Interviewer: The starting design is a nanobody against HosA, a transcriptional regulator from Escherichia coli.

The target sequence is: MALRNKAFHQLRQLFQQHTARWQHELPDLTKPQYAVMRAIADKPGIEQVALIEAAVSTKATLAEMLARMENRGLVRREHDAADKRRRFVWLTAEGEKVLAAAIPIGDSVDEEFLGRLSAEEQELFMQLVRKMMNT

The starting nanobody is: QVQLQESGGGLVQPGGSLRLSCAASGFTEPPIMMSWVRQAPGEGREWVSTIFLDSGYTYYADSVEGRFTIARDNVKNTLYLLMDSLKSDDTAVYYCARAGFSGGSYSFDYWGQGTQVTVSS

Structure prediction before any mutation:
């Protein structure tokens, strides 16, 4: 029984393969940055702490990521007038353009892997992942 | 039940014009954005243009800016791509795509079947 047969070792290998493909096709936008941009586009002015789940990250790592994205001109942030510890996030015009251009490329990378499964297998895969996450 | 249907493609000479349409049906919620994406033979998908529904802002790839216009008819739930000054490099299958409110996926929710545009003399 080799380590390679353990489920979470294989999942780590799958994620590394997907990341390698992503980096090849979208070198200027990491998967967490993309996920955060999607979440902001879905809810413009979303509170910064609400993006932790989308980034699959810690609060500190998210703050560093958003600062870099802001420095690149992809997002802008504002403090709540009443509570300056609360920050809200919007995409800039450049951020919207970068996201729009990235979506079809990101979809193609995802489909490269998911397309190896039938539609029924994809549904079952997602069901099993949610079950393991207790969701 | 939900679907996107592209139409309006065809054969056209260089310098010509076409109008592509994408009819959306069966959706219960408006999209966040709608896009045109094209794919030439043997190449990857190339983003062409996007309209953000809420802001109305439009964005274009550098290769088509100034020649193509994206527009949406909210009453008819139809996306358009007006293509002027067509070049042979514009030859591709053109797809309509939308991203809606996220149900846990990070992809475009739906894609059409595509419509062929061929620019040749």
């Amino acid at each position: 029984m080799a380590l390679r047969n353990k489920a979470f070792h294989q999942l780590r290998q799958l994620f590394q393969q997907h990341t390698a493909r992503w980096q090849h096709e979208l070198p200027d936008l990491t998967k967490p940055q993309y996920a955060v941009m999607r979440a902001i586009a879905d809810k413009p002015g979303i509170e910064q702490v609400a993006l932790i789940e989308a980034a699959v990250s810690t609060k500190a790592t998210l703050a560093e990521m958003l600062a870099r994205m802001e420095n690149r001109g992809l997002v802008r942030r504002e403090h709540d007038a009443a509570d300056k510890r609360r920050r809200f996030v919007w995409l800039t015009a450049e951020g919207e353009k970068v996201l729009a251009a990235a979506i079809p490329i990101g979809d193609s990378v995802d489909e490269e892997f998911l397309g190896r499964l039938s539609a029924e297998e994809q549904e079952l895969f997602m069901q099993l992942v949610r079950k393991m996450m207790n969701t | 039940q939900v679907q996107l249907q592209e139409s309006g493609g065809g054969l056209v000479q260089p310098g010509g014009s076409l109008r592509l349409s994408c009819a959306a049906s069966g959706f219960t919620e408006p999209p966040i954005m709608m896009s045109w994406v094209r794919q030439a033979p043997g190449e990857g998908r190339e983003w062409v243009s996007t309209i953000f529904l809420d802001s109305g802002y439009t964005y274009y790839a550098d290769s088509v800016e100034g020649r193509f216009t994206i527009a949406r008819d909210n009453v008819k739930n139809t996306l358009y791509l007006l293509m002027d000054s067509l070049k042979s490099d514009d030859t591709a299958v053109y797809y309509c795509a939308r991203a809606g409110f996220s149900g846990g996926s990070y992809s475009f929710d739906y894609w059409g079947q595509g419509t062929q545009v061929t620019v040749s003399s």

How does it sit?

Designer: Every structure and binding outcome here comes from prediction, with nothing measured. Numbering runs sequentially along each chain, not by an antibody scheme.

The nanobody covers a mostly helical surface. Its CDR1 residues Ile32 and Met33 rest on target Ala41, Asp42 and Ile103. In CDR2, Thr50, Phe52 and Tyr59 lie along the target helix from Ala93 to Ala100. Framework Val37 and Trp47 extend that coverage to target Pro104, and Asp62 forms a salt bridge with target Lys97. CDR3 residues Tyr106, Ser107 and Phe108 hydrogen-bond through their backbone to target Tyr34, Arg38 and Asp107.

Interviewer: Each step swaps binder residues in the template, the best design so far. Is Phe108→Tyr likely to harm binding?

Designer: Yes, it is predicted to be very harmful, so the template stays. Phe108 lies against target Ile103 and Pro104, with its backbone bonded to Asp107. Tyrosine adds only a hydroxyl, yet the variant has no reliable placement, so contacts cannot explain the drop.

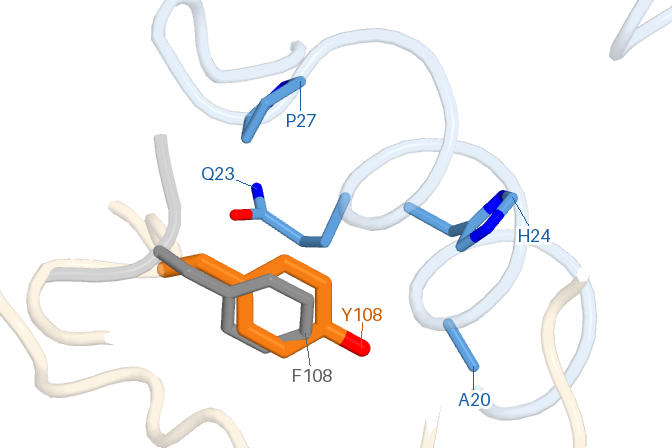
Phe108→Tyr is shown with the old binder overlaid on the new pose, the old side chain gray, the new one orange, and target Ala20, Gln23, His24 and Pro27 blue. Each close-up shows one of several predicted models, with close polar atoms joined by dashes; the text follows the consensus of the predictions, so the two can differ.

Interviewer: Does Tyr57→Gly together with Phe108→Tyr sacrifice binding strength?

Designer: No, predicted strength improves, and both swaps enter the template. Tyr108 rests on target Ile103, while Gly57 in CDR2 only grazes target Glu96, as the tyrosine does. Comparison with the previous step shows that Gly57 helps when Tyr108 is present. The contacts do not say why, though glycine may let CDR2 settle differently.

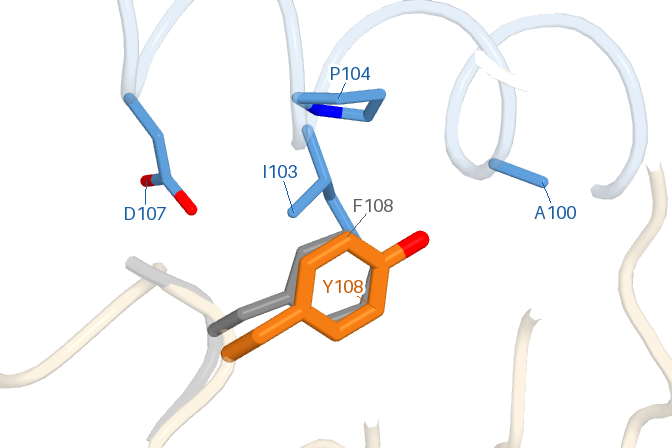
Phe108→Tyr is shown with target Ala100, Ile103, Pro104 and Asp107.

Interviewer: How does Ser105→Gly with Tyr106→Phe fare compared with the template?

Designer: It is predicted to fare about equally, and neither swap is kept. In CDR3, Ser105 has no lasting contact, and glycine just brushes target Arg38. Phe106 keeps the backbone bond to Arg38 but trades target Tyr34 for Ala41 and Ile103. Binder Tyr59 gains a hydrogen bond to the backbone of target Ala93, while binder Val37 leaves Pro104. The gains and losses may cancel.

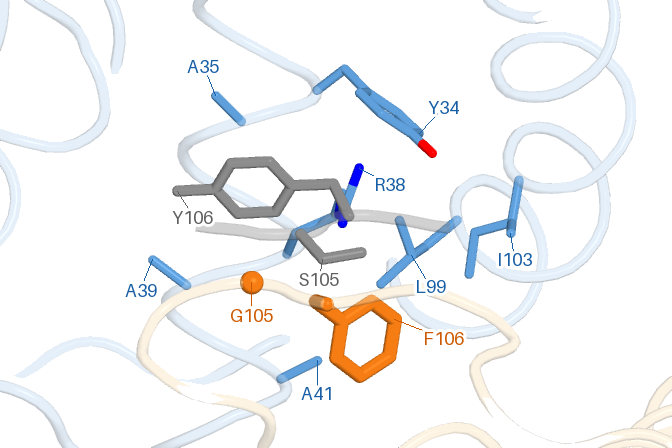
Tyr106→Phe and Ser105→Gly are shown with target residues including Tyr34, Arg38, Ala41 and Ile103.

Interviewer: Is Gly57→Ser with Ser105→Gly likely to be harmful?

Designer: Yes, the predicted harm is large, and the template stands. Neither position makes much contact in the template, yet the variant finds no dependable pose. Gly105 is tolerated alongside Phe106, which casts suspicion on Ser57, but this pair does not isolate it.

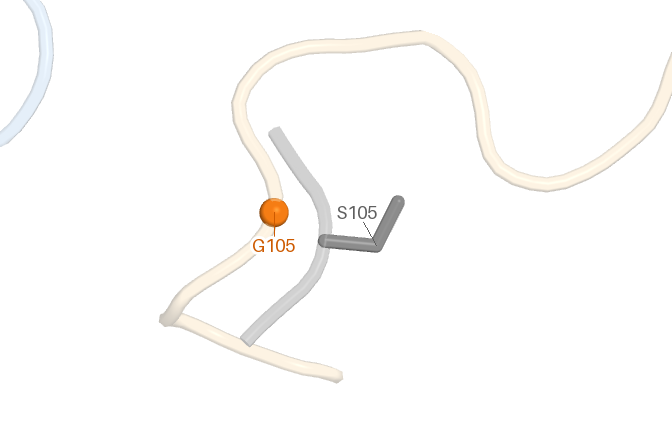
Ser105→Gly is shown in close-up, with only the binder drawn.

Interviewer: Does Gly100→Thr with Tyr108→Phe sacrifice strength?

Designer: Yes, a great deal of predicted strength is lost, so both are dropped. The nanobody sits differently, and position 108 goes from touching target Ile103 to having no stable partner. Binder position 100 has none before or after. A branched threonine could restrict CDR3 where glycine lets it bend, but either swap may be responsible.

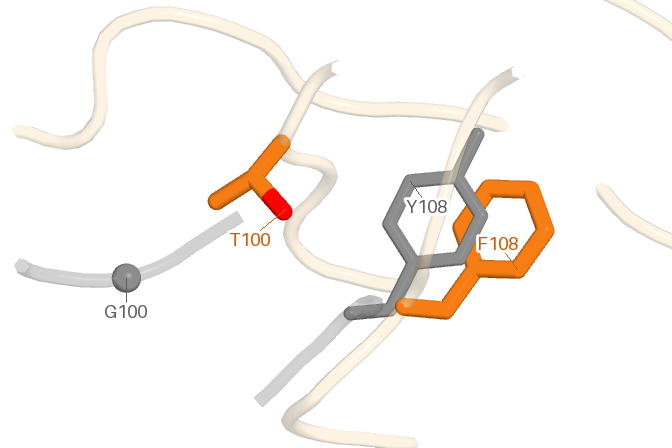
Tyr108→Phe and Gly100→Thr are shown with the old binder overlaid on the new pose.

Interviewer: How does Phe52→Arg fare?

Designer: It fares worse in the prediction and is not kept. The Phe52 ring lies against target Glu96 and Ala100. Arginine forms a salt bridge with Glu96 but gives up Ala100, and the nanobody shifts. Binder Trp47, Ser105 and Tyr106 pick up contacts, while Ile32, Met33 and Val37 lose theirs with target Ala41, Ile103 and Pro104, respectively. The charge pair apparently fails to repay the lost nonpolar packing.

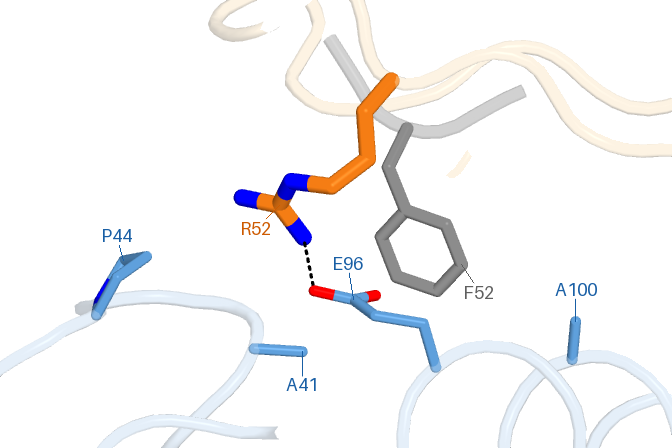
Phe52→Arg is shown with target Ala41, Pro44, Glu96 and Ala100.

Interviewer: Is Ser107→Lys likely to harm binding?

Designer: No, it is predicted to be neutral, and the template is unchanged. Binder Ser107 only skims target Arg38, Ile103 and Asp107. Lysine lies against Asp107 and bonds to it through the backbone, without a salt bridge. Binder Gly100 and Phe101 also engage target Arg38, but Val37 loses target Pro104. New contacts need not bring a net gain.

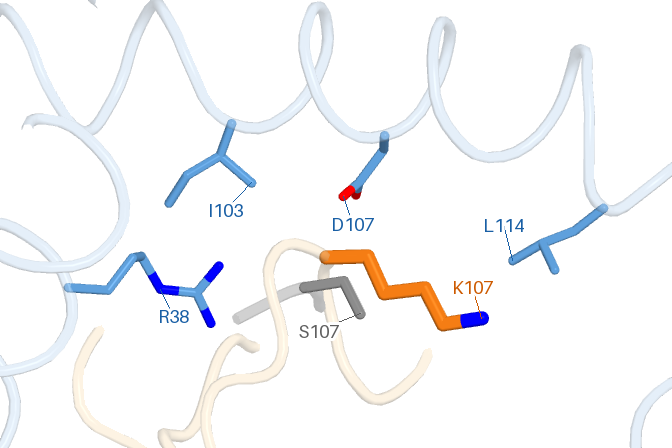
Ser107→Lys is shown with target Arg38, Ile103, Asp107 and Leu114.

Interviewer: Does Ser107→Glu sacrifice strength?

Designer: Yes, predicted strength falls, so serine stays. In place of serine's light contacts, glutamate makes a backbone bond to target Arg38, but its negative charge sits near target Asp107 and Asp110. Repulsion is a plausible cause. Binder Val37 also loses target Pro104, but that happens with lysine too, at no net cost.

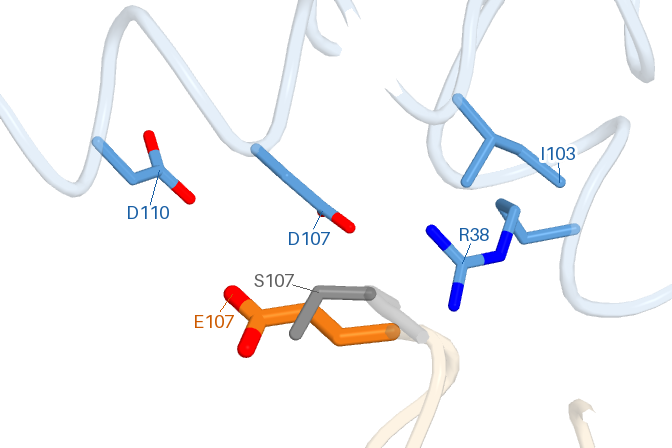
Ser107→Glu is shown with target Arg38, Ile103, Asp107 and Asp110.

Interviewer: How does Tyr59→Lys with Ala99→Asp compare with the template?

Designer: It is predicted to fare far worse and is set aside. Tyr59 spans target Ala93, Glu96 and Lys97 and hydrogen-bonds to Glu96, while binder Ala99 in CDR3 hardly reaches target Arg38. The variant cannot be placed with confidence. Losing the aromatic ring could be costly, as could putting a charge at the base of CDR3, and this step cannot separate them.

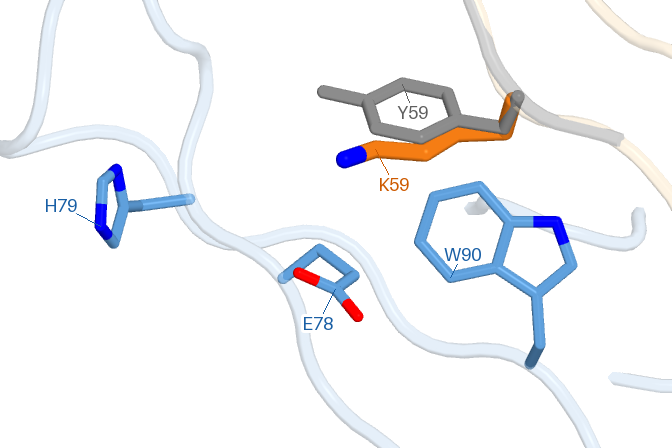
Tyr59→Lys is shown with the old binder overlaid on the new pose, beside target Glu78, His79 and Trp90.

Interviewer: Is Phe101→Gly with Ser107→Gly likely to be harmful?

Designer: No, it is predicted to be beneficial, and both swaps join the template. Phe101 only grazes target Asp42, and Gly101 has no regular partner. Gly107 replaces serine's glancing contacts with a backbone bond to target Arg38, though binder Val37 leaves target Pro104. Removing little-used side chains may help CDR3 fit around Arg38, but neither swap can take the credit alone.

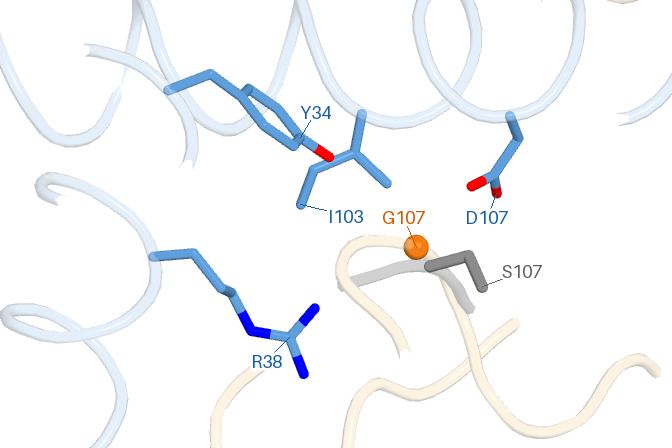
Ser107→Gly is shown with target Tyr34, Arg38, Ile103 and Asp107.

Interviewer: Does Met33→Leu sacrifice strength?

Designer: No, computed strength improves, and Leu33 is carried forward. Both side chains rest on target Ile103, and with leucine the backbone of binder Ser105 gains a hydrogen bond to target Arg38. Leucine is similarly nonpolar but branched and less flexible, so it may fit Ile103 more snugly.

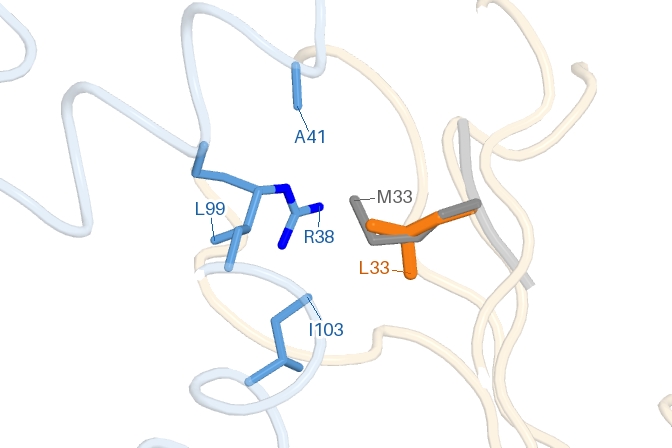
Met33→Leu is shown with target Arg38, Ala41, Leu99 and Ile103.

Interviewer: How does Tyr106→Phe fare on its own?

Designer: It is predicted to fare about equally, so the template keeps tyrosine. Either ring lies against target Tyr34 and Ala35, with backbone bonds to Tyr34 and Arg38. The hydroxyl therefore seems dispensable.

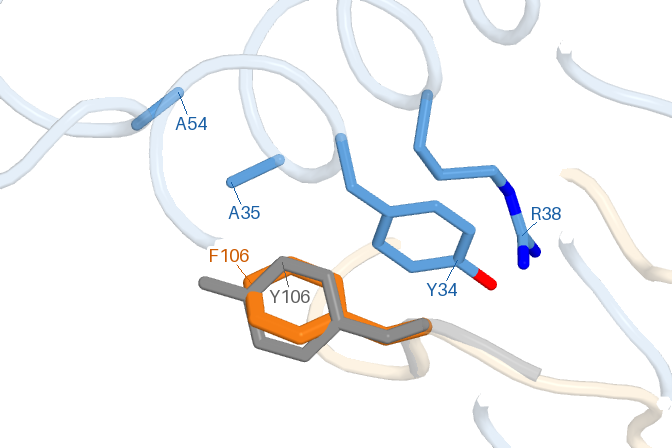
Tyr106→Phe is shown with target Tyr34, Ala35, Arg38 and Ala54.

Interviewer: Is Ile32→Leu with Leu53→Trp likely to harm binding?

Designer: No, the pair is expected to be neutral and is not adopted. Leu32 keeps isoleucine's contacts with target Arg38 and Ala41 but loses Asp42, while binder Tyr108 gains packing against target Asp107. Position 53 in CDR2 makes no sustained contact with either side chain, so the larger ring appears to go unused.

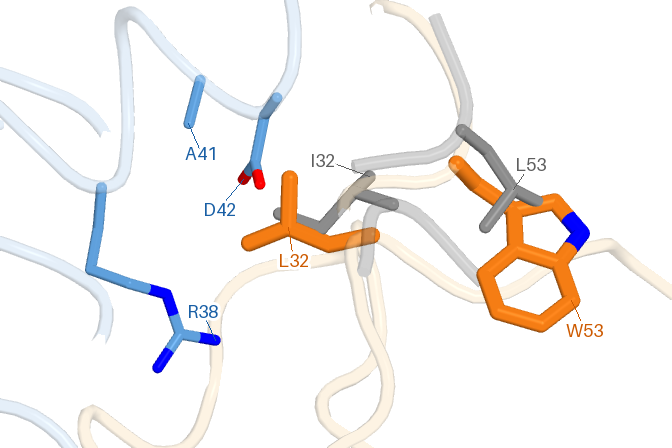
Ile32→Leu and Leu53→Trp are shown with target Arg38, Ala41 and Asp42.

Interviewer: Does Tyr108→Thr sacrifice strength?

Designer: Yes, modelled strength drops, and tyrosine stays. In this template, Tyr108 covers target Ile103 and Pro104. Threonine keeps the backbone bond to target Asp107 and adds a side-chain hydrogen bond to it, but loses that packing. Backbone bonds also disappear from binder Gly100 and Ser105 to target Arg38, and from Tyr106 to target Tyr34, although Tyr59 gains a bond to target Ala93. The ring probably helps hold CDR3 in place.

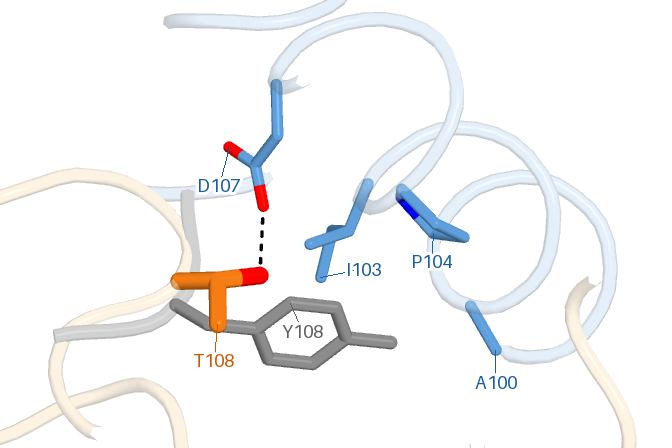
Tyr108→Thr is shown with target Ala100, Ile103, Pro104 and Asp107.

Interviewer: Which design ranks highest overall?

Designer: The one carrying Met33→Leu, Tyr57→Gly, Phe101→Gly, Ser107→Gly and Phe108→Tyr. It is predicted to bind far better than the start, with a confidently modelled interface.

Its sequence is: QVQLQESGGGLVQPGGSLRLSCAASGFTEPPILMSWVRQAPGEGREWVSTIFLDSGGTYYADSVEGRFTIARDNVKNTLYLLMDSLKSDDTAVYYCARAGGSGGSYGYDYWGQGTQVTVSS

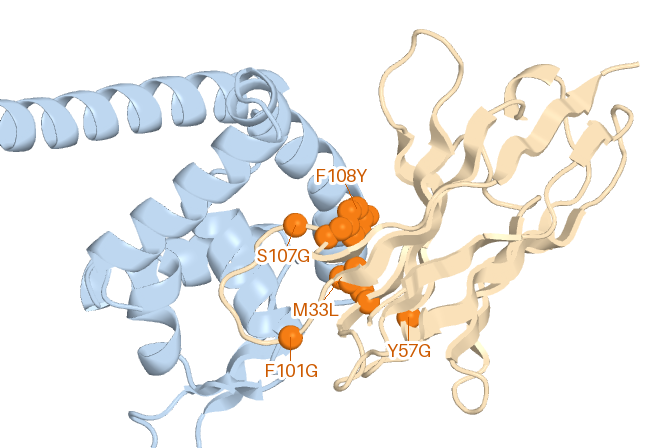
The whole final complex is shown with the target pale blue, the binder pale orange, and side chains that differ from the start as orange spheres.

Interviewer: What does this target want from a binder?

Designer: The predictions favor nonpolar and aromatic cover along the target helix from Ala93 to Pro104. Binder Trp47, Thr50, Phe52 and Tyr59 supply much of it, with Ser55 and Tyr59 hydrogen-bonding to target Glu96. Against target Ile103, they prefer leucine at binder position 33 and tyrosine at 108, the latter in company with Gly57.

Around target Arg38, they favor backbone hydrogen bonds from a glycine-rich CDR3, through Gly100, Ser105, Tyr106 and Gly107. Binder position 106 accepts tyrosine or phenylalanine, and position 32 appears to accept isoleucine or leucine.

They disfavor an acidic residue at binder position 107, near target Asp107 and Asp110, and trading the rings at 52 and 108 for arginine and threonine, even though each offers a new polar bond. Binder Gly57, Tyr59, Ala99 and Gly100 are best left alone, with the caution that the losses on replacing them come from paired swaps.